Engineer: The site on our target, a bacterial lysozyme inhibitor LprI-like N-terminal domain-containing protein, is a helical surface that mixes nonpolar side chains with amides and charges. Covering it with a 65-residue minibinder means displacing water, which tends to help at nonpolar groups but carries a cost at polar ones.

The target sequence is: MKFHPLLLVSLLTCLVLPAAHGQSQLELNTQACGEYQKADGQLNSVYQQIRRQYSGQKQFLDKLTRAERAWIAYRDAHLDSRFPSNNPQLEYGSVYPMCRCQELTQLTRERIQFLKRWVEGVPEGEVCSGSIRISAVNRPLASRCGSSATHSDQTKG

The starting binder is: SVEETALAMFKFAIRDSTDPAQAAELQSIVDRLETEDLSDGEREALINRGQLVMPAPISAAGRDR

A model of the two together, with the target as the first chain:
Amino acid sequence: MKFHPLLLVSLLTCLVLPAAHGQSQLELNTQACGEYQKADGQLNSVYQQIRRQYSGQKQFLDKLTRAERAWIAYRDAHLDSRFPSNNPQLEYGSVYPMCRCQELTQLTRERIQFLKRWVEGVPEGEVCSGSIRISAVNRPLASRCGSSATHSDQTKG
Amino acid sequence: SVEETALAMFKFAIRDSTDPAQAAELQSIVDRLETEDLSDGEREALINRGQLVMPAPISAAGRDR
């Protein structure tokens, strides 16, 4: 029998080398908080798009602003409940910035998905639309009823 | 680099901050990292501090006028 566990040890050694270059906690914290800033920027983009698309609907926009401010207050209170220390660096240690920013990212991405309903709209016939616009079903390629759809407007680009 | 990424994050947070104490501390951290001749340990400590001071940026709704 020529085959022996020495070949398995060699394979394991190769797999370990990449893991040995793992990221520091400083790098992980920075990465997590960078992901949060990206998610917050996306939320801001969605919120501003709603304000542009609904610009004539003053009552809705005033109530949307109030809803988003209430959500910010909820977000901060939620974080306080998740990490309830008056000295989080001492209590939770060096992972705290990463953990906090990961939680913020999750909350923010959930809020983005909820707000996107106003951007995307709802299908015609939806009875619970409220302030959400009715969208065209199967949004056409570059507006198939519009100027660009029919005869190679895409080929100009 | 980690430091370039952190500086960009801190500058973004300063721009959007509604908390003057937060903005002032982050600005001090940015200024020190960009202008002082600091050791690697001092740089790491400032980056860590900045991430602890950097609350979540206020969403666009908080900045809406």

How do they fit together?

Analyst: All structures and outcomes here are computed, and none is confirmed by experiment. The binder's first and third helices lie against the target's stretch from Leu26 to Gln37, with the third also reaching Tyr96 and Pro97. The binder's terminal loop runs toward the target's Tyr47, Arg69 and Arg75.

Engineer: The first round changes the binder's alanine 61 to glutamine, in that loop. What happens?

Analyst: Predicted binding is stronger, making this the best design so far. Ala61 rests against the target's Tyr47 and Glu68, whereas Gln61 has no lasting partner. The binder's Ala60 also leaves Tyr47, while its Pro55 gains contact with the target's Leu104. The benefit may come from the loop settling differently, since the glutamine's own contacts do not explain it.

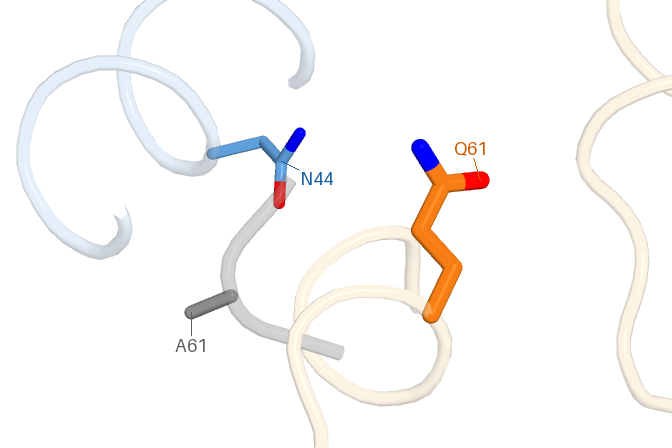
Alanine 61 to glutamine near the target's Asn44, with the old binder overlaid on the new pose, the old side chain gray, the new one orange and target residues blue. In every panel, a dashed line is a polar contact in that particular model; some don't hold up in repeat predictions, and the text doesn't count them.

Engineer: Building on that, what about phenylalanine 12 to lysine in the first helix?

Analyst: It is predicted to be advantageous, and Lys12 is carried forward. Both side chains lie against the target's Gln37, and the binder's Met54 now also meets the target's Tyr36. Lysine may suit this polar spot because its carbon chain keeps the contact while its charged tip can stay in water.

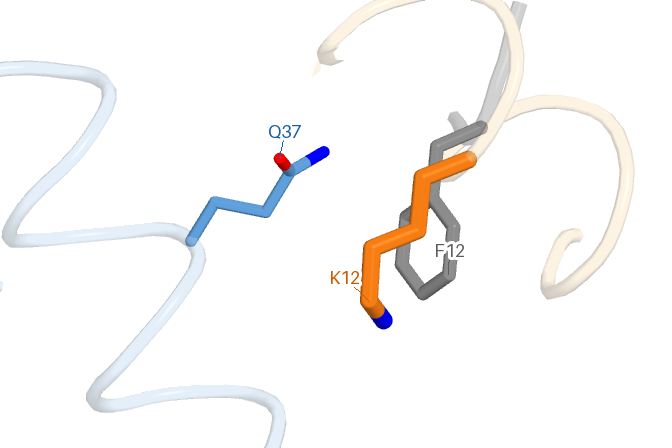
Phenylalanine 12 to lysine beside the target's Gln37.

Engineer: And arginine 63 to glutamate, in the loop?

Analyst: That is predicted to be tolerated, with no real change, so Arg63 stays. The arginine forms a salt bridge with the target's Asp40, and glutamate finds no regular partner. Even reversing the charge costs little, which suggests the bridge contributes little.

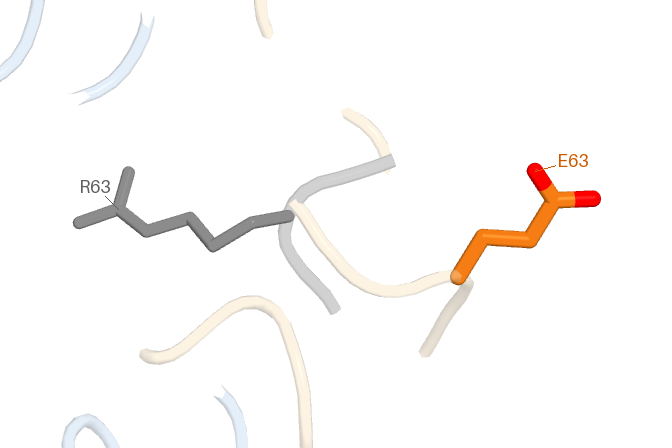
Arginine 63 to glutamate, with the old binder overlaid on the new pose and no target residue near enough to draw.

Engineer: What does glutamine 51 to leucine do in the third helix?

Analyst: Predicted binding is much stronger, and this becomes the best design so far. Gln51 touches the target's Asn29 and Cys33 and hydrogen-bonds to Thr30. Leucine gives up that bond and nestles against all of these residues, while the binder's Met54 loses Tyr36. Covering the cysteine and the carbon atoms of its neighbors with a nonpolar group is probably worth more than a hydrogen bond that water could also supply.

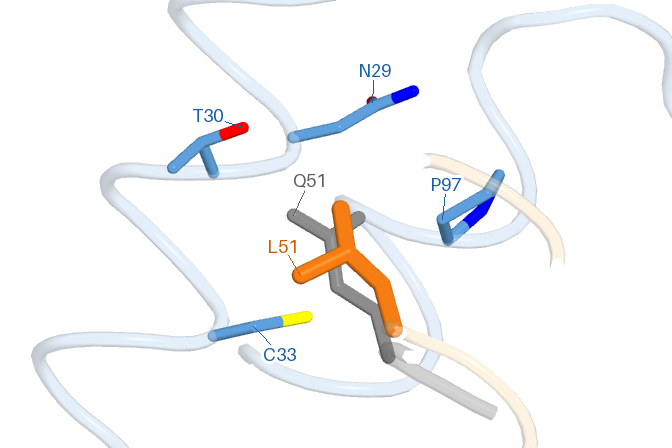
Glutamine 51 to leucine among the target's Asn29, Thr30, Cys33 and Pro97.

Engineer: Suppose we then change leucine 51 to valine.

Analyst: The replacement is predicted to destabilize the complex, so leucine stays. Valine keeps the target's Cys33 but no longer reaches Asn29 or Thr30. The binder's Met9 picks up Thr30, while its Asn48 loses the target's Pro97. Being nonpolar is apparently not enough: valine is shorter, and its branching near the backbone also suits a helix less well.

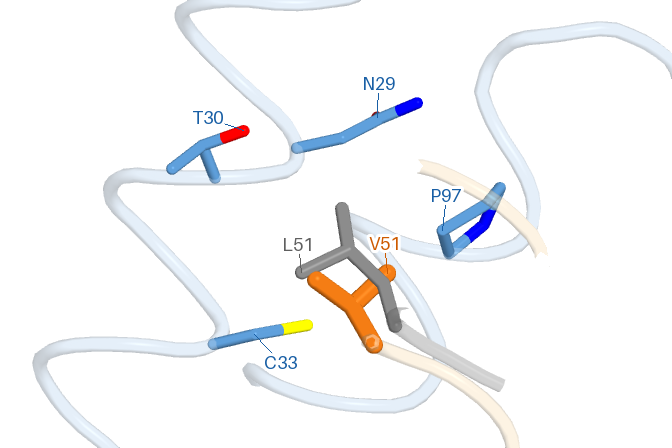
Leucine 51 to valine, with the target's Asn29, Thr30, Cys33 and Pro97.

Engineer: How does methionine 9 to glutamine fare in the first helix?

Analyst: Predicted binding is essentially unchanged, and Met9 remains. Methionine lies against the target's Cys33, Gly34 and Gln37, with a backbone hydrogen bond to Gln37. Glutamine keeps all that except Cys33 and adds a hydrogen bond to the backbone of Thr30. The loss and gain may cancel.

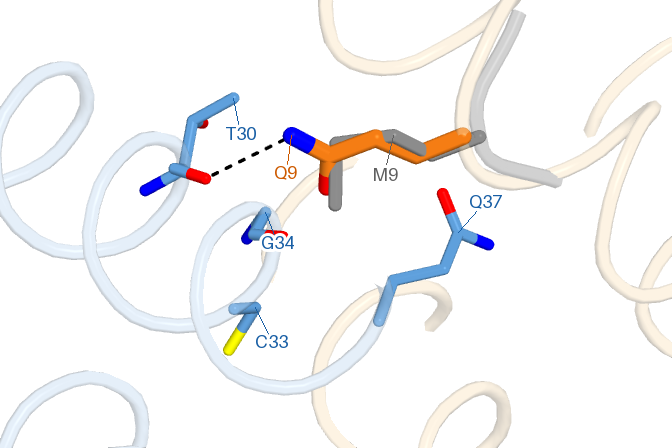
Methionine 9 to glutamine beside the target's Thr30, Cys33, Gly34 and Gln37.

Engineer: What about alanine 56 to glutamate, early in the loop?

Analyst: It is predicted to be neutral and is not kept. Ala56's backbone hydrogen bond to the target's Arg75 gives way to a salt bridge with Arg100, and the binder's Arg63 gains contact with the target's Ile72. Pairing charges means partly stripping their water, which may leave no net benefit.

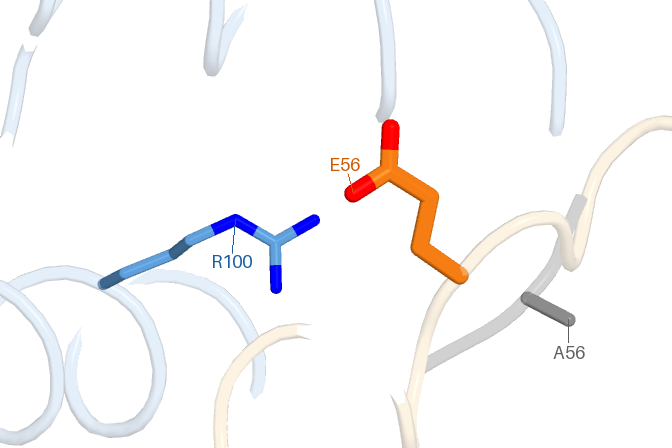
Alanine 56 to glutamate, with the target's Arg100.

Engineer: Next is methionine 54 to arginine, in the third helix.

Analyst: This is predicted to be severely damaging, so Met54 stays. Methionine sits against the target's Cys33 and Gln37. With arginine, the complex has no reliable predicted arrangement, so new contacts cannot be described. A bulky positive group plausibly fits badly in the space around Cys33, with the target's Arg100 nearby.

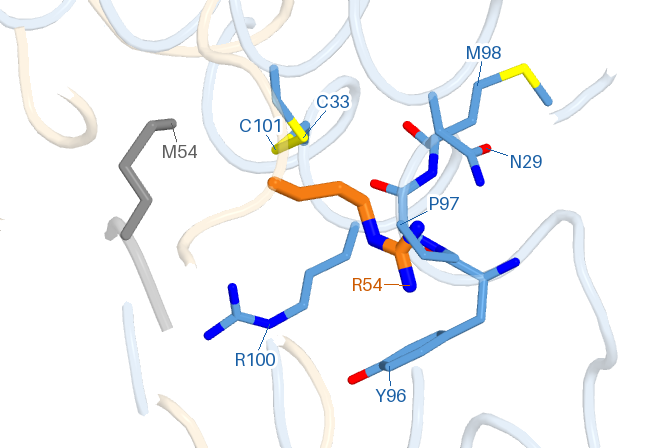
Methionine 54 to arginine, with the variant overlaid on the earlier pose near the target's Cys33, Tyr96, Pro97, Arg100 and Cys101.

Engineer: And aspartate 16 to arginine, in the first helix?

Analyst: The prediction is that it is tolerated without gain, and Asp16 remains. Aspartate makes no persistent contact, and arginine only grazes the target's Gly41. The position seems too peripheral for its charge to matter.

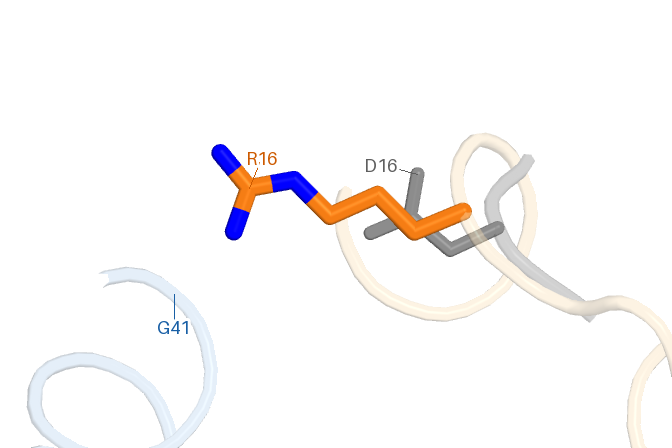
Aspartate 16 to arginine near the target's Gly41.

Engineer: In the same helix, what comes of lysine 11 to arginine?

Analyst: Predicted binding holds level, so Lys11 stays. Neither side chain engages the target consistently, and the charge is the same, so the interface has little reason to respond.

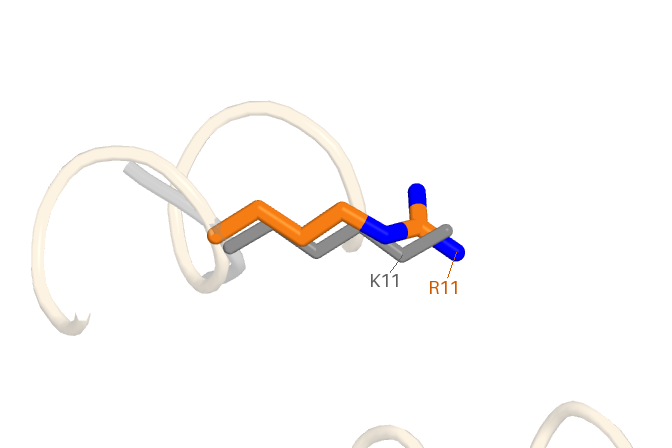
Lysine 11 to arginine, with no target residue near enough to draw.

Engineer: What if we change methionine 9 to tyrosine?

Analyst: That is predicted to leave the complex about as stable, and it is not adopted. Tyrosine trades the target's Cys33 for Thr30, while retaining Gly34, Gln37 and the backbone hydrogen bond. There appears to be room for a ring, but no reward for it.

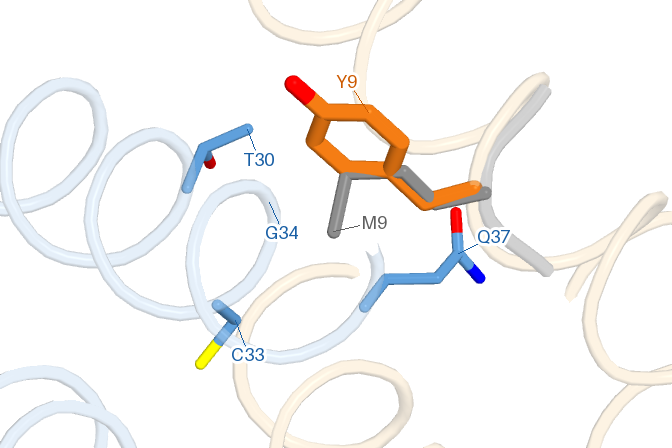
Methionine 9 to tyrosine beside the target's Thr30, Cys33, Gly34 and Gln37.

Engineer: How about arginine 63 to serine?

Analyst: Serine is predicted to be tolerated, with no advantage, so arginine remains. It only brushes the target's Thr65 and Arg69. The salt bridge to Asp40 disappears, but so does a close approach to the like charge of the target's Arg75. That repulsion may offset the bridge's value.

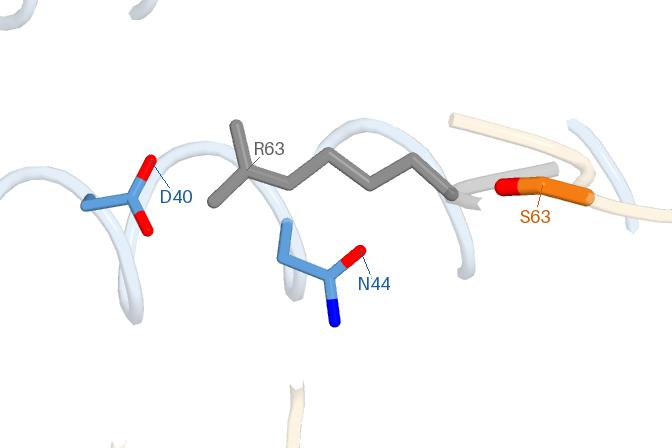
Arginine 63 to serine, with the target's Asp40 and Asn44.

Engineer: What does methionine 9 to leucine give?

Analyst: Predicted binding hardly moves, and Met9 is retained. Leucine loses the target's Cys33 but keeps Gly34, Gln37 and the backbone hydrogen bond. Every side chain tried here preserves those latter contacts, which may be why the choice matters so little.

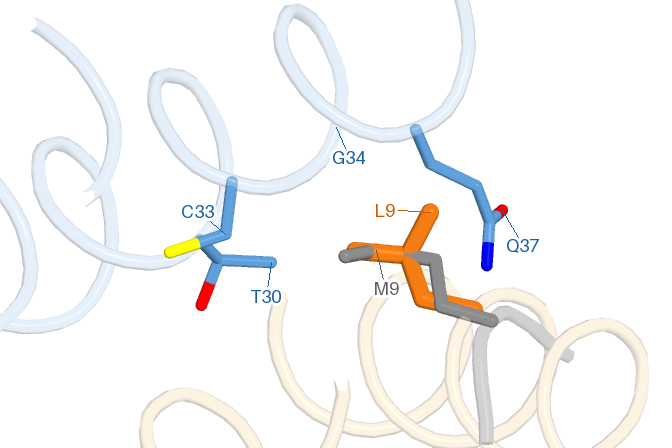
Methionine 9 to leucine beside the target's Thr30, Cys33, Gly34 and Gln37.

Engineer: In the third helix, what about leucine 52 to phenylalanine?

Analyst: Predicted binding is weaker, so Leu52 stays. Leucine fits against the target's Gln89, Tyr96 and Pro97. Phenylalanine keeps Tyr96, loses Gln89 and Pro97, and meets Arg100, including through a backbone hydrogen bond. Both are nonpolar, so shape is the likely difference, with the flat ring fitting less well than the branched chain.

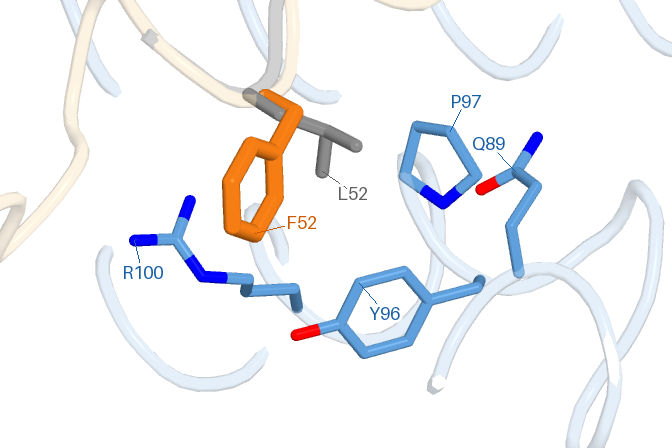
Leucine 52 to phenylalanine among the target's Gln89, Tyr96, Pro97 and Arg100.

Engineer: And arginine 63 to tyrosine?

Analyst: The replacement is predicted to be neutral and is not carried forward. Instead of sitting near the target's Asp40 and Arg75, tyrosine lies against Tyr47, Glu68 and Ile72, with a backbone hydrogen bond to Tyr47. Such different contacts with similar outcomes suggest an adaptable loop end that depends on no particular partner.

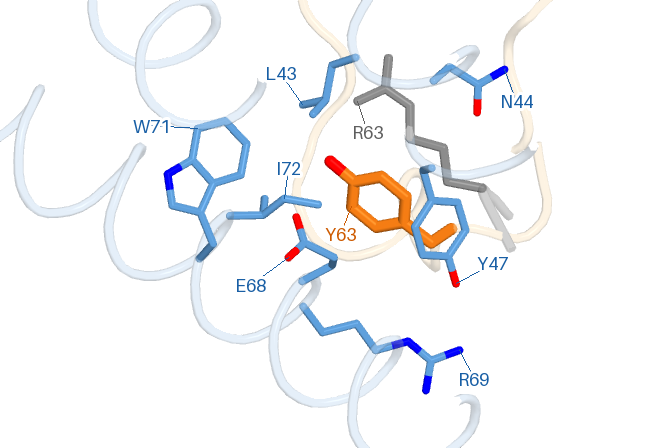
Arginine 63 to tyrosine, with target residues including Tyr47, Glu68, Arg69 and Ile72.

Engineer: What happens with alanine 60 to serine, also in the loop?

Analyst: It is predicted to be tolerated but brings no improvement, so Ala60 stays. Neither residue holds a contact with the target, and the added hydroxyl probably just meets water.

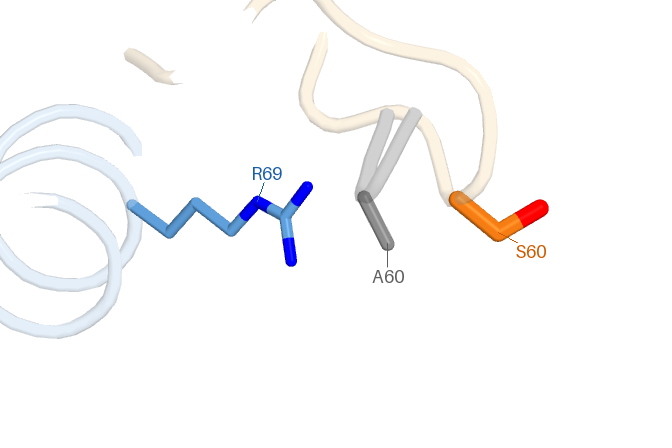
Alanine 60 to serine near the target's Arg69.

Engineer: How does leucine 51 to lysine turn out?

Analyst: It is predicted to destabilize the complex greatly, and leucine is retained. Where leucine covers the target's Asn29, Thr30 and Cys33, the lysine variant yields no trustworthy placement of the binder. The likely problem is a charge pushed into a covered spot with no opposite charge to meet it.

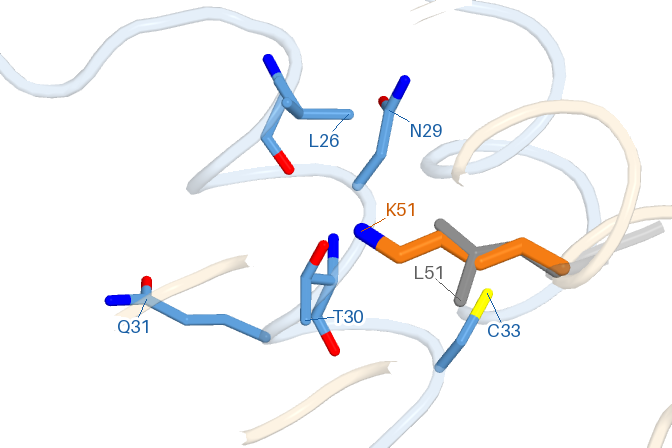
Leucine 51 to lysine, with the variant overlaid on the earlier pose near the target's Leu26, Asn29, Thr30, Gln31 and Cys33.

Engineer: And leucine 51 to glutamate?

Analyst: Glutamate is predicted to be damaging, though less so than lysine, and Leu51 stays. It touches the same target residues as leucine and adds a hydrogen bond to Thr30, while the binder's Met54 shifts from Gln37 to Tyr36. As with the original glutamine, that bond apparently does not repay the cost of covering a polar group.

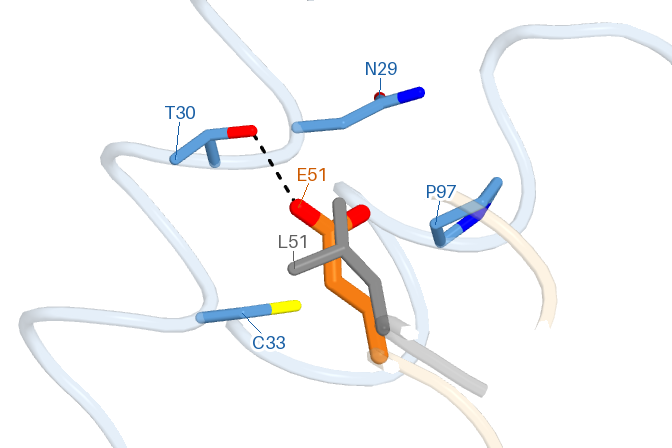
Leucine 51 to glutamate among the target's Asn29, Thr30, Cys33 and Pro97.

Engineer: What about alanine 56 to glycine?

Analyst: Predicted binding is about the same, so Ala56 remains. Glycine preserves the backbone hydrogen bond to the target's Arg75, and alanine's methyl group seems dispensable.

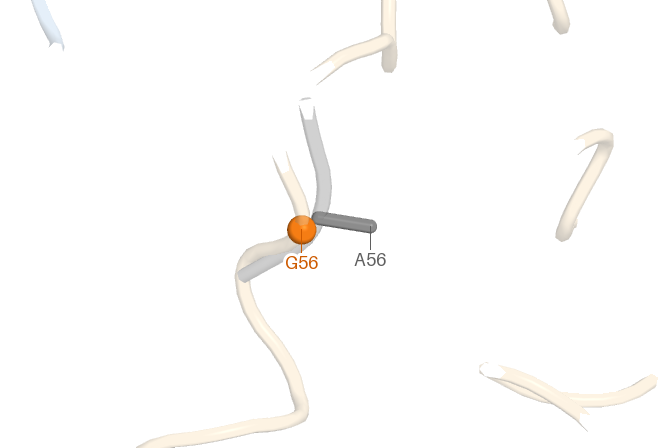
Alanine 56 to glycine, with no target residue near enough to draw.

Engineer: Which design comes out best overall?

Analyst: The one combining alanine 61 to glutamine, phenylalanine 12 to lysine and glutamine 51 to leucine. Its predicted binding is much stronger than the starting binder's, and its interface is modelled with confidence.

Its sequence is: SVEETALAMFKKAIRDSTDPAQAAELQSIVDRLETEDLSDGEREALINRGLLVMPAPISAQGRDR

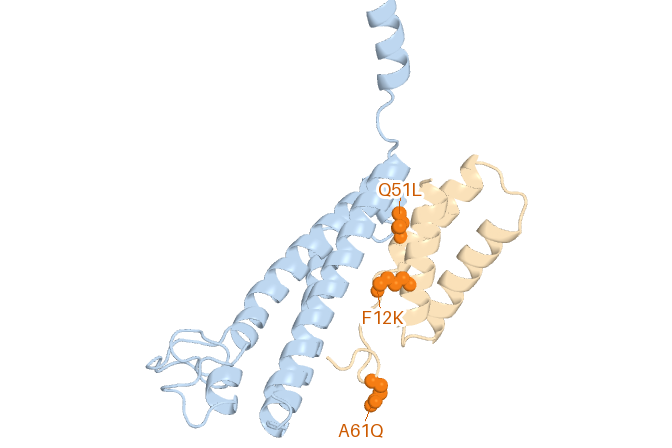
The whole final complex, with the target pale blue, the binder pale orange and the side chains that differ from the start as orange spheres.

Engineer: So what does this target want from a binder?

Analyst: The predictions favor well-fitted nonpolar side chains on the binder's third helix: Leu51 over the target's Asn29, Thr30 and Cys33, Leu52 against Gln89, Tyr96 and Pro97, and Met54 beside Cys33 and Gln37. They disfavor polar, charged or shorter side chains at 51, phenylalanine at 52 and arginine at 54.

In the binder's first helix, Val2 and Thr5 also touch the target but are untested. Position 9 accepts varied side chains, and lysine is preferred to phenylalanine at 12. In the loop, glutamine is preferred to alanine at 61, perhaps indirectly, while the replacements tried at 56, 60 and 63 make little difference. Overall, the predictions favor a snug nonpolar fit around the target's Cys33 and Pro97 over extra hydrogen bonds or salt bridges.